The target was a helix-turn-helix type 11 domain-containing protein from Methylophilaceae, or possibly one domain of it: MVTKHDLMAVMVFHCGNRYGISAKQIAKQLDIPERRVRHLVTKCREDGIAICGHPSTGYFVAQTAAEMQETLDFLKDRALHSLKLASTLSKLPMADLIGQLHLRT

The starting binder was a 72-residue miniprotein: NEEEELFPGEEGRKAFREFMRLMEEMRVAIENRDKERMRELIARMEEIARRTGSESFGFRLQALRQILEEMQ

The two are predicted to dock like this:
């Protein structure tokens, strides 16, 4: 079974935004579906591995704090957008929804 | 040149080349699942990072340490 460690072993050779490898390329190399690649990337990020990336540039391991910050900003924007949608649908302010996330855990 | 931006000067370029040479040896060590060799290579790479004061190697070293720790 292909694991996050197999993904990490690929990724340590793709450092810096110029050396990114796409989800499609990773999927071919590891012989897994692209959806599985994205899942493994998420698992690596949950472990604190600095996997950065964008569909247009591919995934790479950060070499600079600036590269890491770009990925953090992207993730924050996605999280805020999701909360805004939930706020609209629930008719609750985002602050209340953030409090509810704490209670669910 | 990205290499020059991250590792300025002659000593910076030498350190970068040395680190990349060690990464080629690391590729073989990972393929062979040679944990003792990986530990040795990581230690040498950490010395380069400390010597240069460079944070640019840190994220990759973190990933390599985790691969080693969890390798069967």
């Amino acid at each position: 079974m292909v694991t996050k460690h197999d993904l990490m072993a690929v990724m340590v050779f793709h450092c810096g935004n110029r050396y990114g490898i796409s989800a499609k390329q990773i999927a071919k190399q590891l012989d897994i579906p692209e959806r599985r690649v994205r899942h493994l990337v998420t698992k690596c990020r949950e472990d604190g591995i600095a996997i950065c990336g964008h569909p247009s540039t591919g995934y790479f391991v950060a070499q600079t704090a600036a590269e890491m910050q770009e990925t953090l900003d992207f993730l924050k924007d996605r999280a805020l957008h999701s909360l805004k949608l939930a706020s609209t649908l629930s008719k609750l302010p985002m602050a209340d929804l953030i409090g509810q996330l704490h209670l669910r855990t | 040149n990205e290499e020059e931006e991250l590792f300025p000067g002659e000593e910076g370029r030498k350190a970068f080349r040395e680190f990349m040479r060690l990464m080629e040896e690391m590729r073989v060590a990972i393929e062979n699942r040679d944990k003792e060799r990986m530990r040795e290579l990581i230690a040498r790479m950490e010395e380069i990072a400390r010597r240069t004061g460079s944070e640019s190697f840190g994220f990759r070293l973190q990933a390599l340490r985790q691969i080693l720790e969890e390798m069967q």

The site combined a helical face of the target, running from Lys4 to Phe13, with the stretches around Asp47 to Ala50 and Val61 to Met68. The binder's fourth helix made most of the contacts, meeting the target's nonpolar Met8, Val12, Ile49 and Ala50, with hydrogen bonds around the edges. From its second helix, Met23, Arg27 and Ile30 gathered around the target's Phe13.

All structures were computed, and each substitution's effect was inferred from how a prediction model scored the interface, with nothing measured. Each step was compared with the reference, the best design up to that point.

## Step 1: R60H

R60H was predicted to diminish binding sharply. Arg60, on the binder's fourth helix, had rested against the target's Cys15, and the variant could not be placed reliably. Histidine is shorter, stiffer and mostly uncharged, so it may have lacked the reach or the charge that suited this spot.

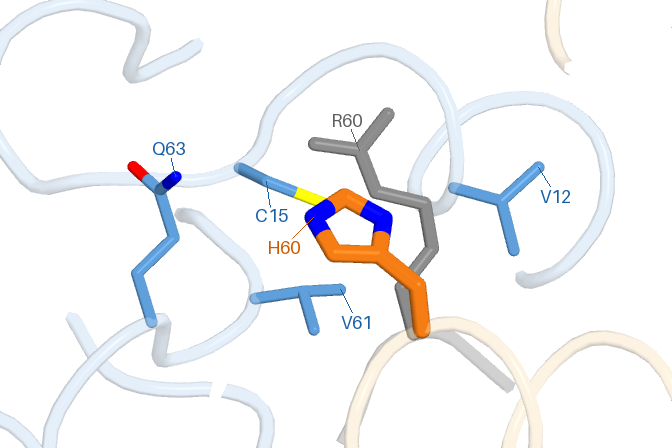
R60H laid onto the earlier pose near target Val12, Cys15, Val61 and Gln63, with the old side chain gray, the new one orange and target residues blue. The close-ups each come from a single predicted structure, whose polar contacts are dashed; the description keeps to bonds found in a majority of the models.

## Step 2: E70T

By the score, E70T was inferior. Near the end of the fourth helix, Glu70 had lain against the target's His5 and hydrogen-bonded to it, despite the nearby like charge of Asp47. Threonine only grazed Lys4, His5 and Asp47.

The binder picked up contacts with Ala9, Tyr19 and Thr64, but its Phe59 left Ala50, and its Gln66 lost both Met8 and the hydrogen bond to Asp47. Relieving the charge repulsion apparently did not make up for these losses.

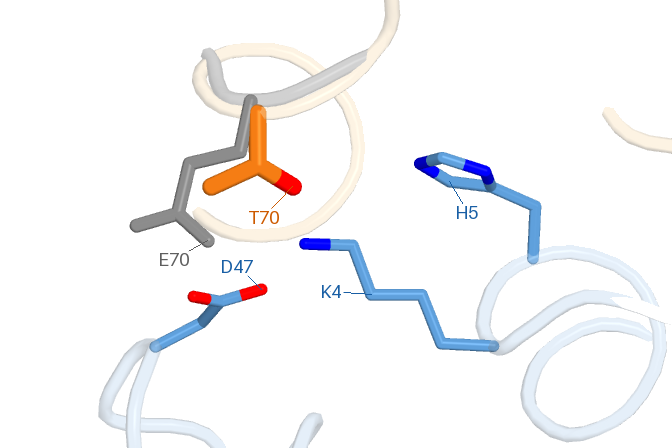
E70T beside target Lys4, His5 and Asp47, with the old binder laid onto the new pose.

## Step 3: L64F

A large drop in predicted binding followed L64F. Leu64, midway along the fourth helix, had touched the target's Val12, and with phenylalanine no dependable complex emerged. The residue remained hydrophobic, which suggested that the ring's size or shape was the difficulty.

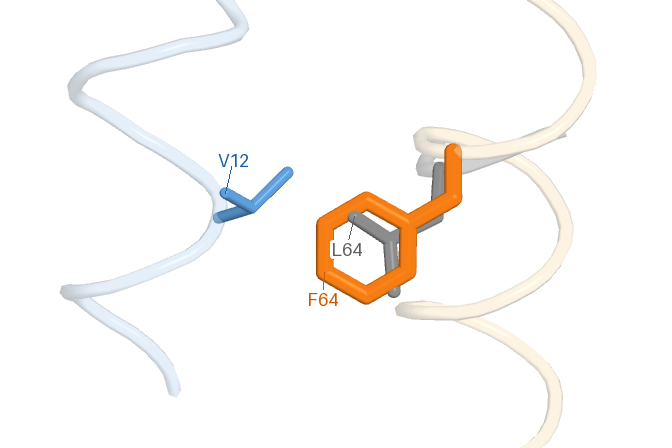
L64F with target Val12.

## Step 4: F59L

F59L was far inferior by the score. The ring of Phe59, on the fourth helix, had covered the target's Ala50 and Ala62, whereas the leucine variant's position was uncertain. Alanines leave room for a broad, flat partner, and leucine probably filled that space poorly.

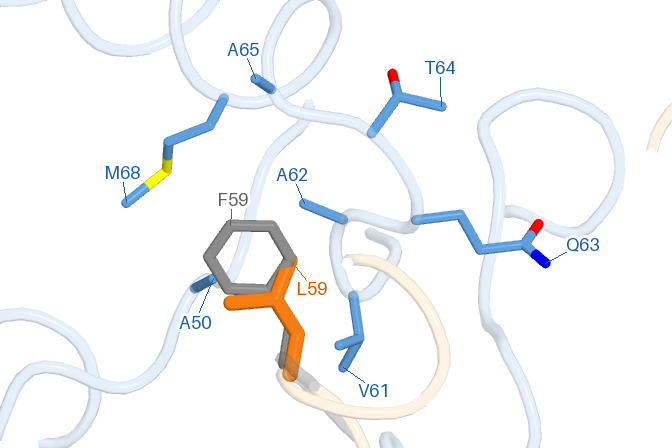
F59L laid onto the earlier pose among target residues including Ala50, Ala62 and Met68.

## Step 5: E70L

E70L was predicted to diminish binding. Leucine could not reproduce Glu70's hydrogen bond to the target's His5, and the model settled on no trustworthy arrangement. Together with the threonine result, this suggested a need for a long polar side chain here.

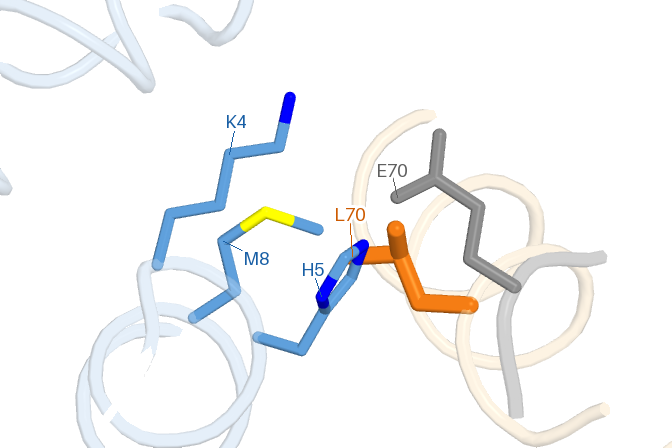
E70L laid onto the earlier pose beside target Lys4, His5 and Met8.

## Step 6: E55L

The score marked E55L as inferior. Glu55, early in the fourth helix, had only brushed the target's Gln63, yet replacing it left the docking in doubt. So faint a contact did not explain the result, though leucine may have been ill suited to the polar edge of the site.

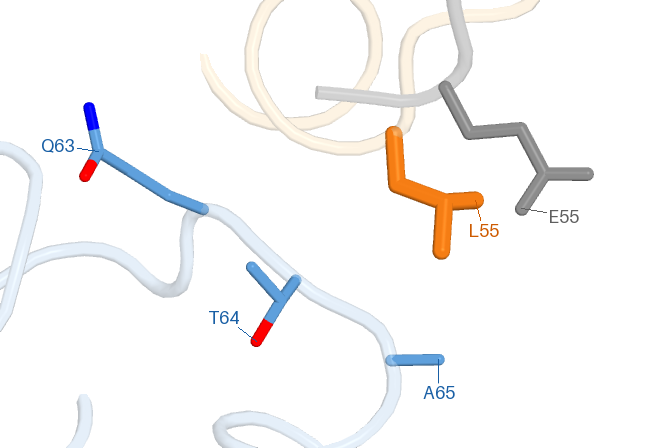
E55L near target Gln63, Thr64 and Ala65.

## Step 7: L6M

With L6M, predicted binding fell steeply. Leu6, on the binder's first helix, had leaned against the target's Gln63, and the methionine variant gave no reliable geometry. That contact hardly accounted for so large an effect. The branched leucine may also have helped to hold the binder's own helices together.

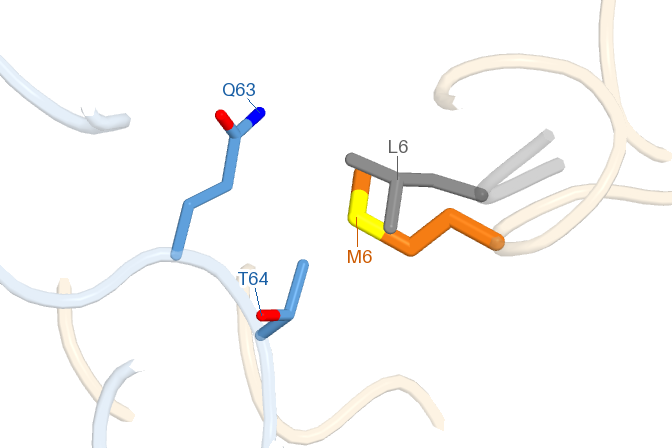
L6M near target Gln63 and Thr64.

## Step 8: S56A

S56A was predicted to boost binding and became the reference. Ser56, early in the fourth helix, had hydrogen-bonded to the backbone of the target's Gln63, a residue that alanine merely skimmed. The contacts therefore did not explain the gain. Alanine favors helices more than serine does, which may have outweighed the lost bond.

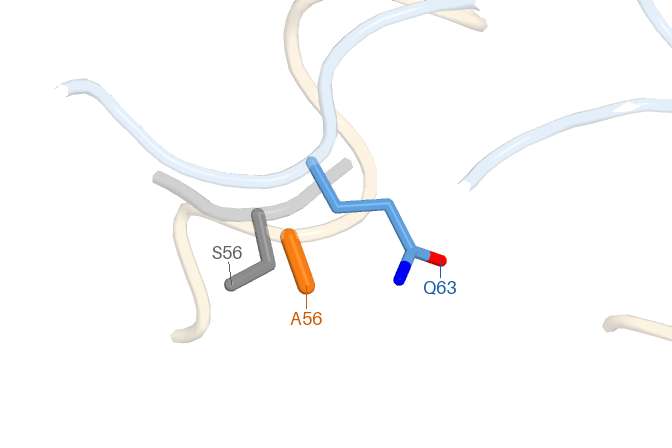
S56A beside target Gln63.

## Step 9: F59Y

F59Y, made on top of S56A, was superior by the score and was carried forward. Tyrosine kept phenylalanine's contacts with the target's Ala50 and Ala62 and also reached Met68. Given the leucine result, the position seemed to favor an aromatic ring, with room at the tip for a hydroxyl.

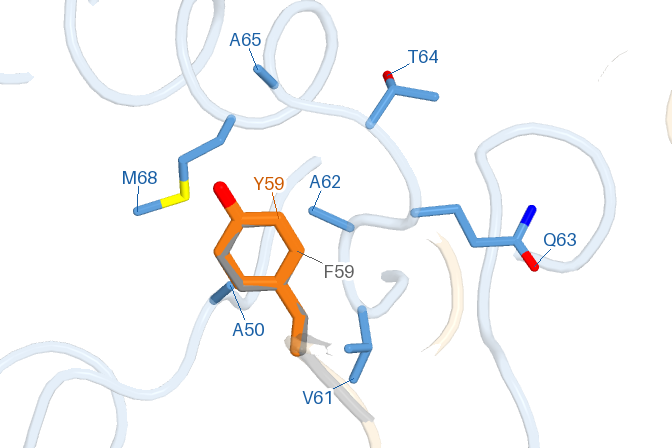
F59Y among target residues including Ala50, Ala62, Gln63 and Met68.

## Step 10: R60H

Tried on the new reference, R60H was again predicted to diminish binding greatly. Arg60 by then touched the target's Val12 as well as Cys15, and histidine once more left the complex poorly defined. The same result in two backgrounds strengthened the case for arginine's long side chain.

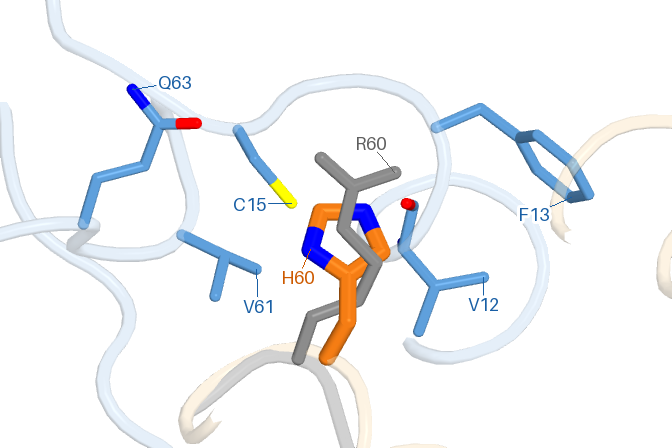
R60H laid onto the earlier pose near target Val12, Phe13, Cys15, Val61 and Gln63.

## Step 11: Q66Y

Predicted binding rose with Q66Y, which joined the reference. Gln66, on the fourth helix, had contacted the target's Met8 and Ile49 and hydrogen-bonded to Asp47. Tyrosine retained all of this and also nestled against Lys4, Cys44 and Asp47. A broad ring with a polar tip appeared well matched to this partly greasy, partly charged patch.

Elsewhere, the binder's Tyr59 met Gln63, its Met71 met His5, and its Gln62 took over from Ala63 against Ile49.

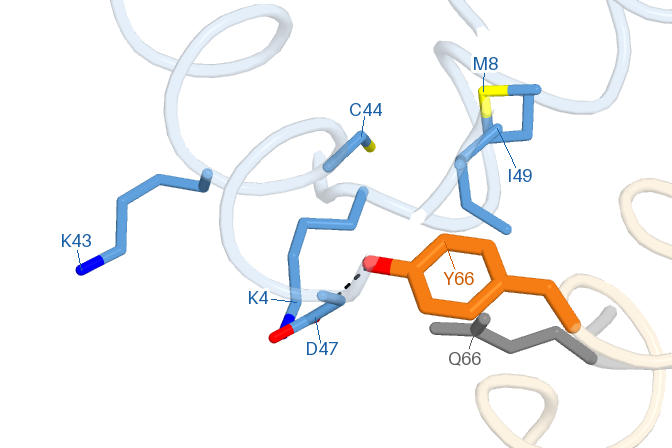
Q66Y with target Lys4, Met8, Lys43, Cys44, Asp47 and Ile49.

## Step 12: E2H

E2H left the score essentially unchanged and was not kept. In the reference, Glu2 on the first helix lay against the target's Arg18. Histidine instead made glancing contact with Gln63 and Glu67, while the binder's Leu6 gained Thr64. These peripheral exchanges seemed either to cancel or to matter little.

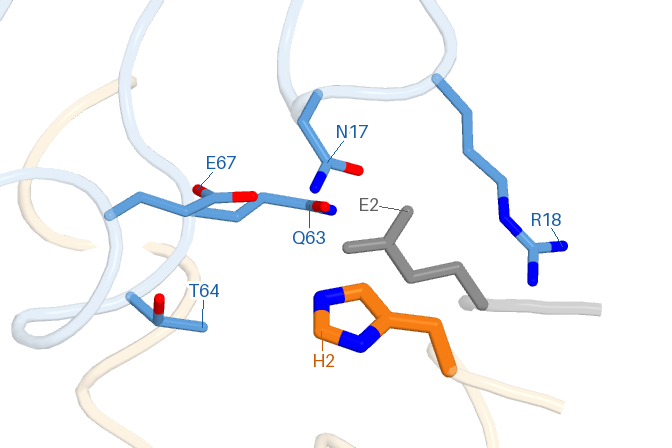
E2H near target Asn17, Arg18, Gln63, Thr64 and Glu67.

## Step 13: L64Y

L64Y proved markedly inferior by the score. Leu64 had still been resting on the target's Val12, and tyrosine, like phenylalanine, yielded no credible placement. Since both rings fared badly, the space was probably too tight for an aromatic residue, with or without a hydroxyl.

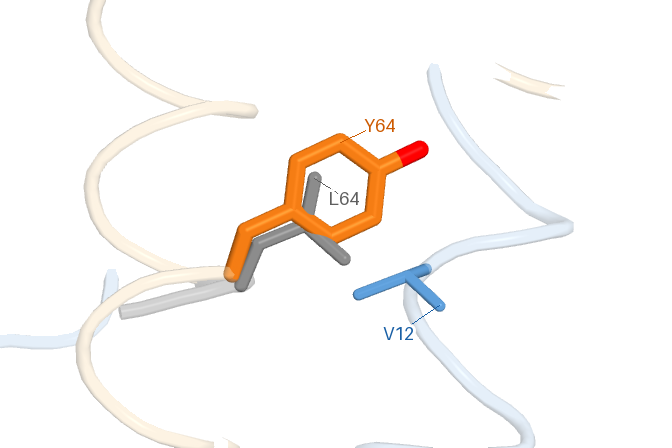
L64Y with target Val12.

## Step 14: Y66L

Y66L was predicted to diminish binding. Leucine held on to the target's Met8 and Ile49 but gave up Lys4, Cys44 and Asp47, including the hydrogen bond. The binder's Ala63 regained Ile49, which was evidently not enough. Hydrophobicity alone did not seem to replace tyrosine's reach and polar tip.

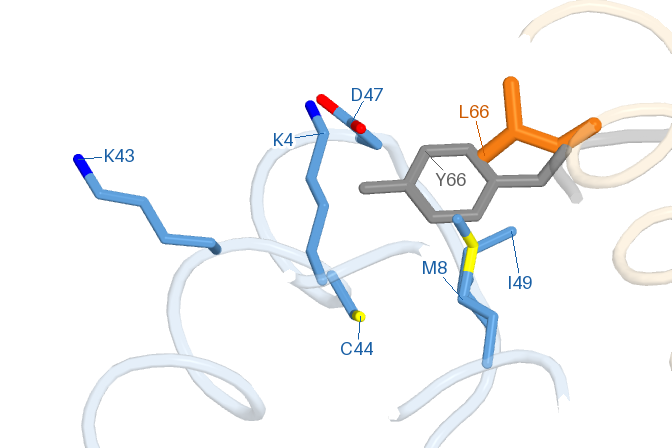
Y66L with target Lys4, Met8, Lys43, Cys44, Asp47 and Ile49.

## Step 15: A56W

The A56W variant was inferior by the score. Tryptophan pressed against the target's Gln63, which alanine had scarcely reached, and the binder's Arg60 gained a hydrogen bond to the backbone of Val12. However, the binder's Leu6 lost its own contact with Gln63. The bulky indole may have crowded this corner, offsetting the added contacts.

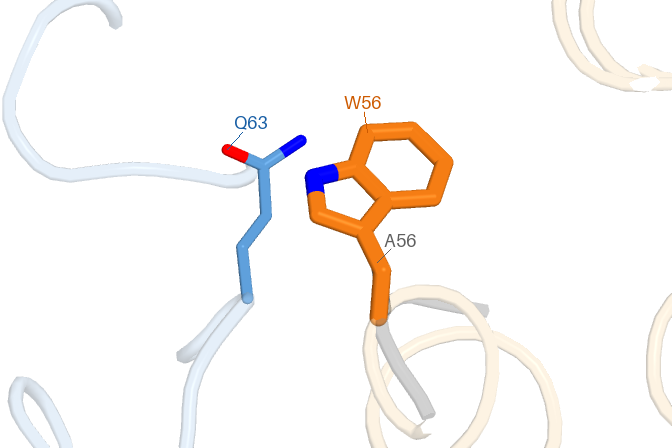
A56W beside target Gln63.

## Step 16: I67V

I67V was predicted to boost binding and was taken into the reference. Ile67, late in the fourth helix, had touched the target's His5, Met8 and Val12. Valine stayed against Met8, let go of Val12 and formed a backbone-mediated hydrogen bond with His5. Removing a carbon may have allowed the helix to sit more snugly.

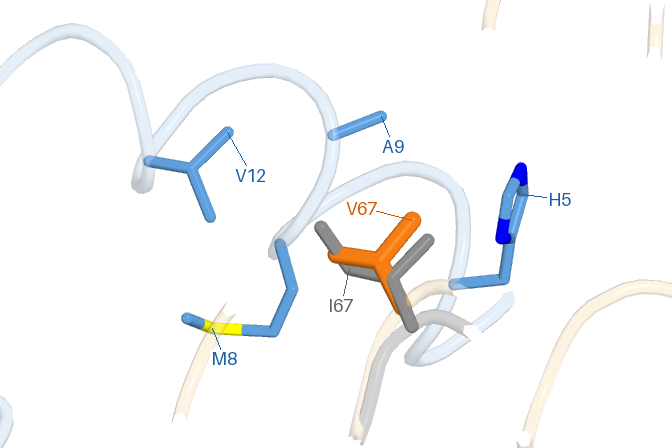
I67V with target His5, Met8, Ala9 and Val12.

## Step 17: E10P

E10P made no appreciable difference to predicted binding and was not retained. Position 10, in the binder's second helix, had no consistent target contact as either glutamate or proline. Proline often disrupts helices, but it may have been tolerated because it sat near the start of this one.

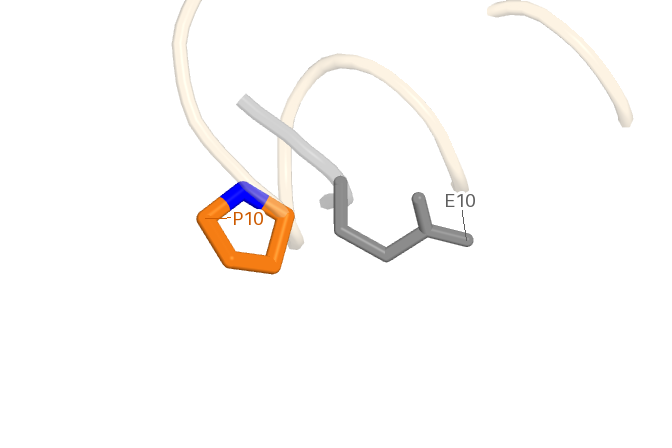
E10P, with no target residue close enough to be drawn.

## The final design

The best design was the reference from step 16, carrying S56A + F59Y + Q66Y + I67V. It was far superior to the start by the score, and its interface was predicted with confidence.

Its sequence was: NEEEELFPGEEGRKAFREFMRLMEEMRVAIENRDKERMRELIARMEEIARRTGSEAFGYRLQALRYVLEEMQ

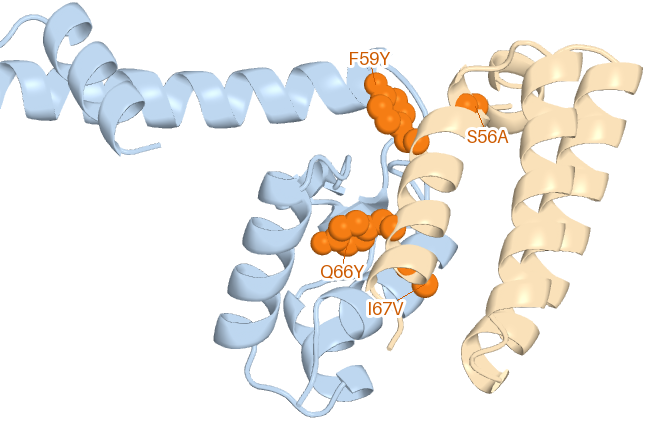
The final complex, with the target pale blue, the binder pale orange and the side chains that differ from the start as orange spheres.

## What the predictions favored

The binder's fourth helix carried most of the modelled interface, and the predictions favored two tyrosines on it. Tyr59 spread over the target's Ala50, Ala62, Gln63 and Met68, while Tyr66 filled the patch around Met8, Cys44 and Ile49 and hydrogen-bonded to Asp47. Leucine was a poorer choice at both.

Other binder positions favored compact side chains: alanine at 56, leucine at 64 against the target's Val12, and valine at 67 against Met8. Long charged residues were preferred at 60, where arginine met Cys15, and at 70, where glutamate ended up against His5 and salt-bridged to Lys4. The binder's Met23, Arg27 and Ile30 remained around Phe13, and its Gln62 kept a hydrogen bond to the backbone of Gly48, but none of these was varied.

The predictions argued against aromatic rings at 64, tryptophan at 56, histidine at 60, and threonine or leucine at 70. They also favored leaving the binder's Leu6 and Glu55 in place, although each was tested with only one replacement and their contacts did not show why.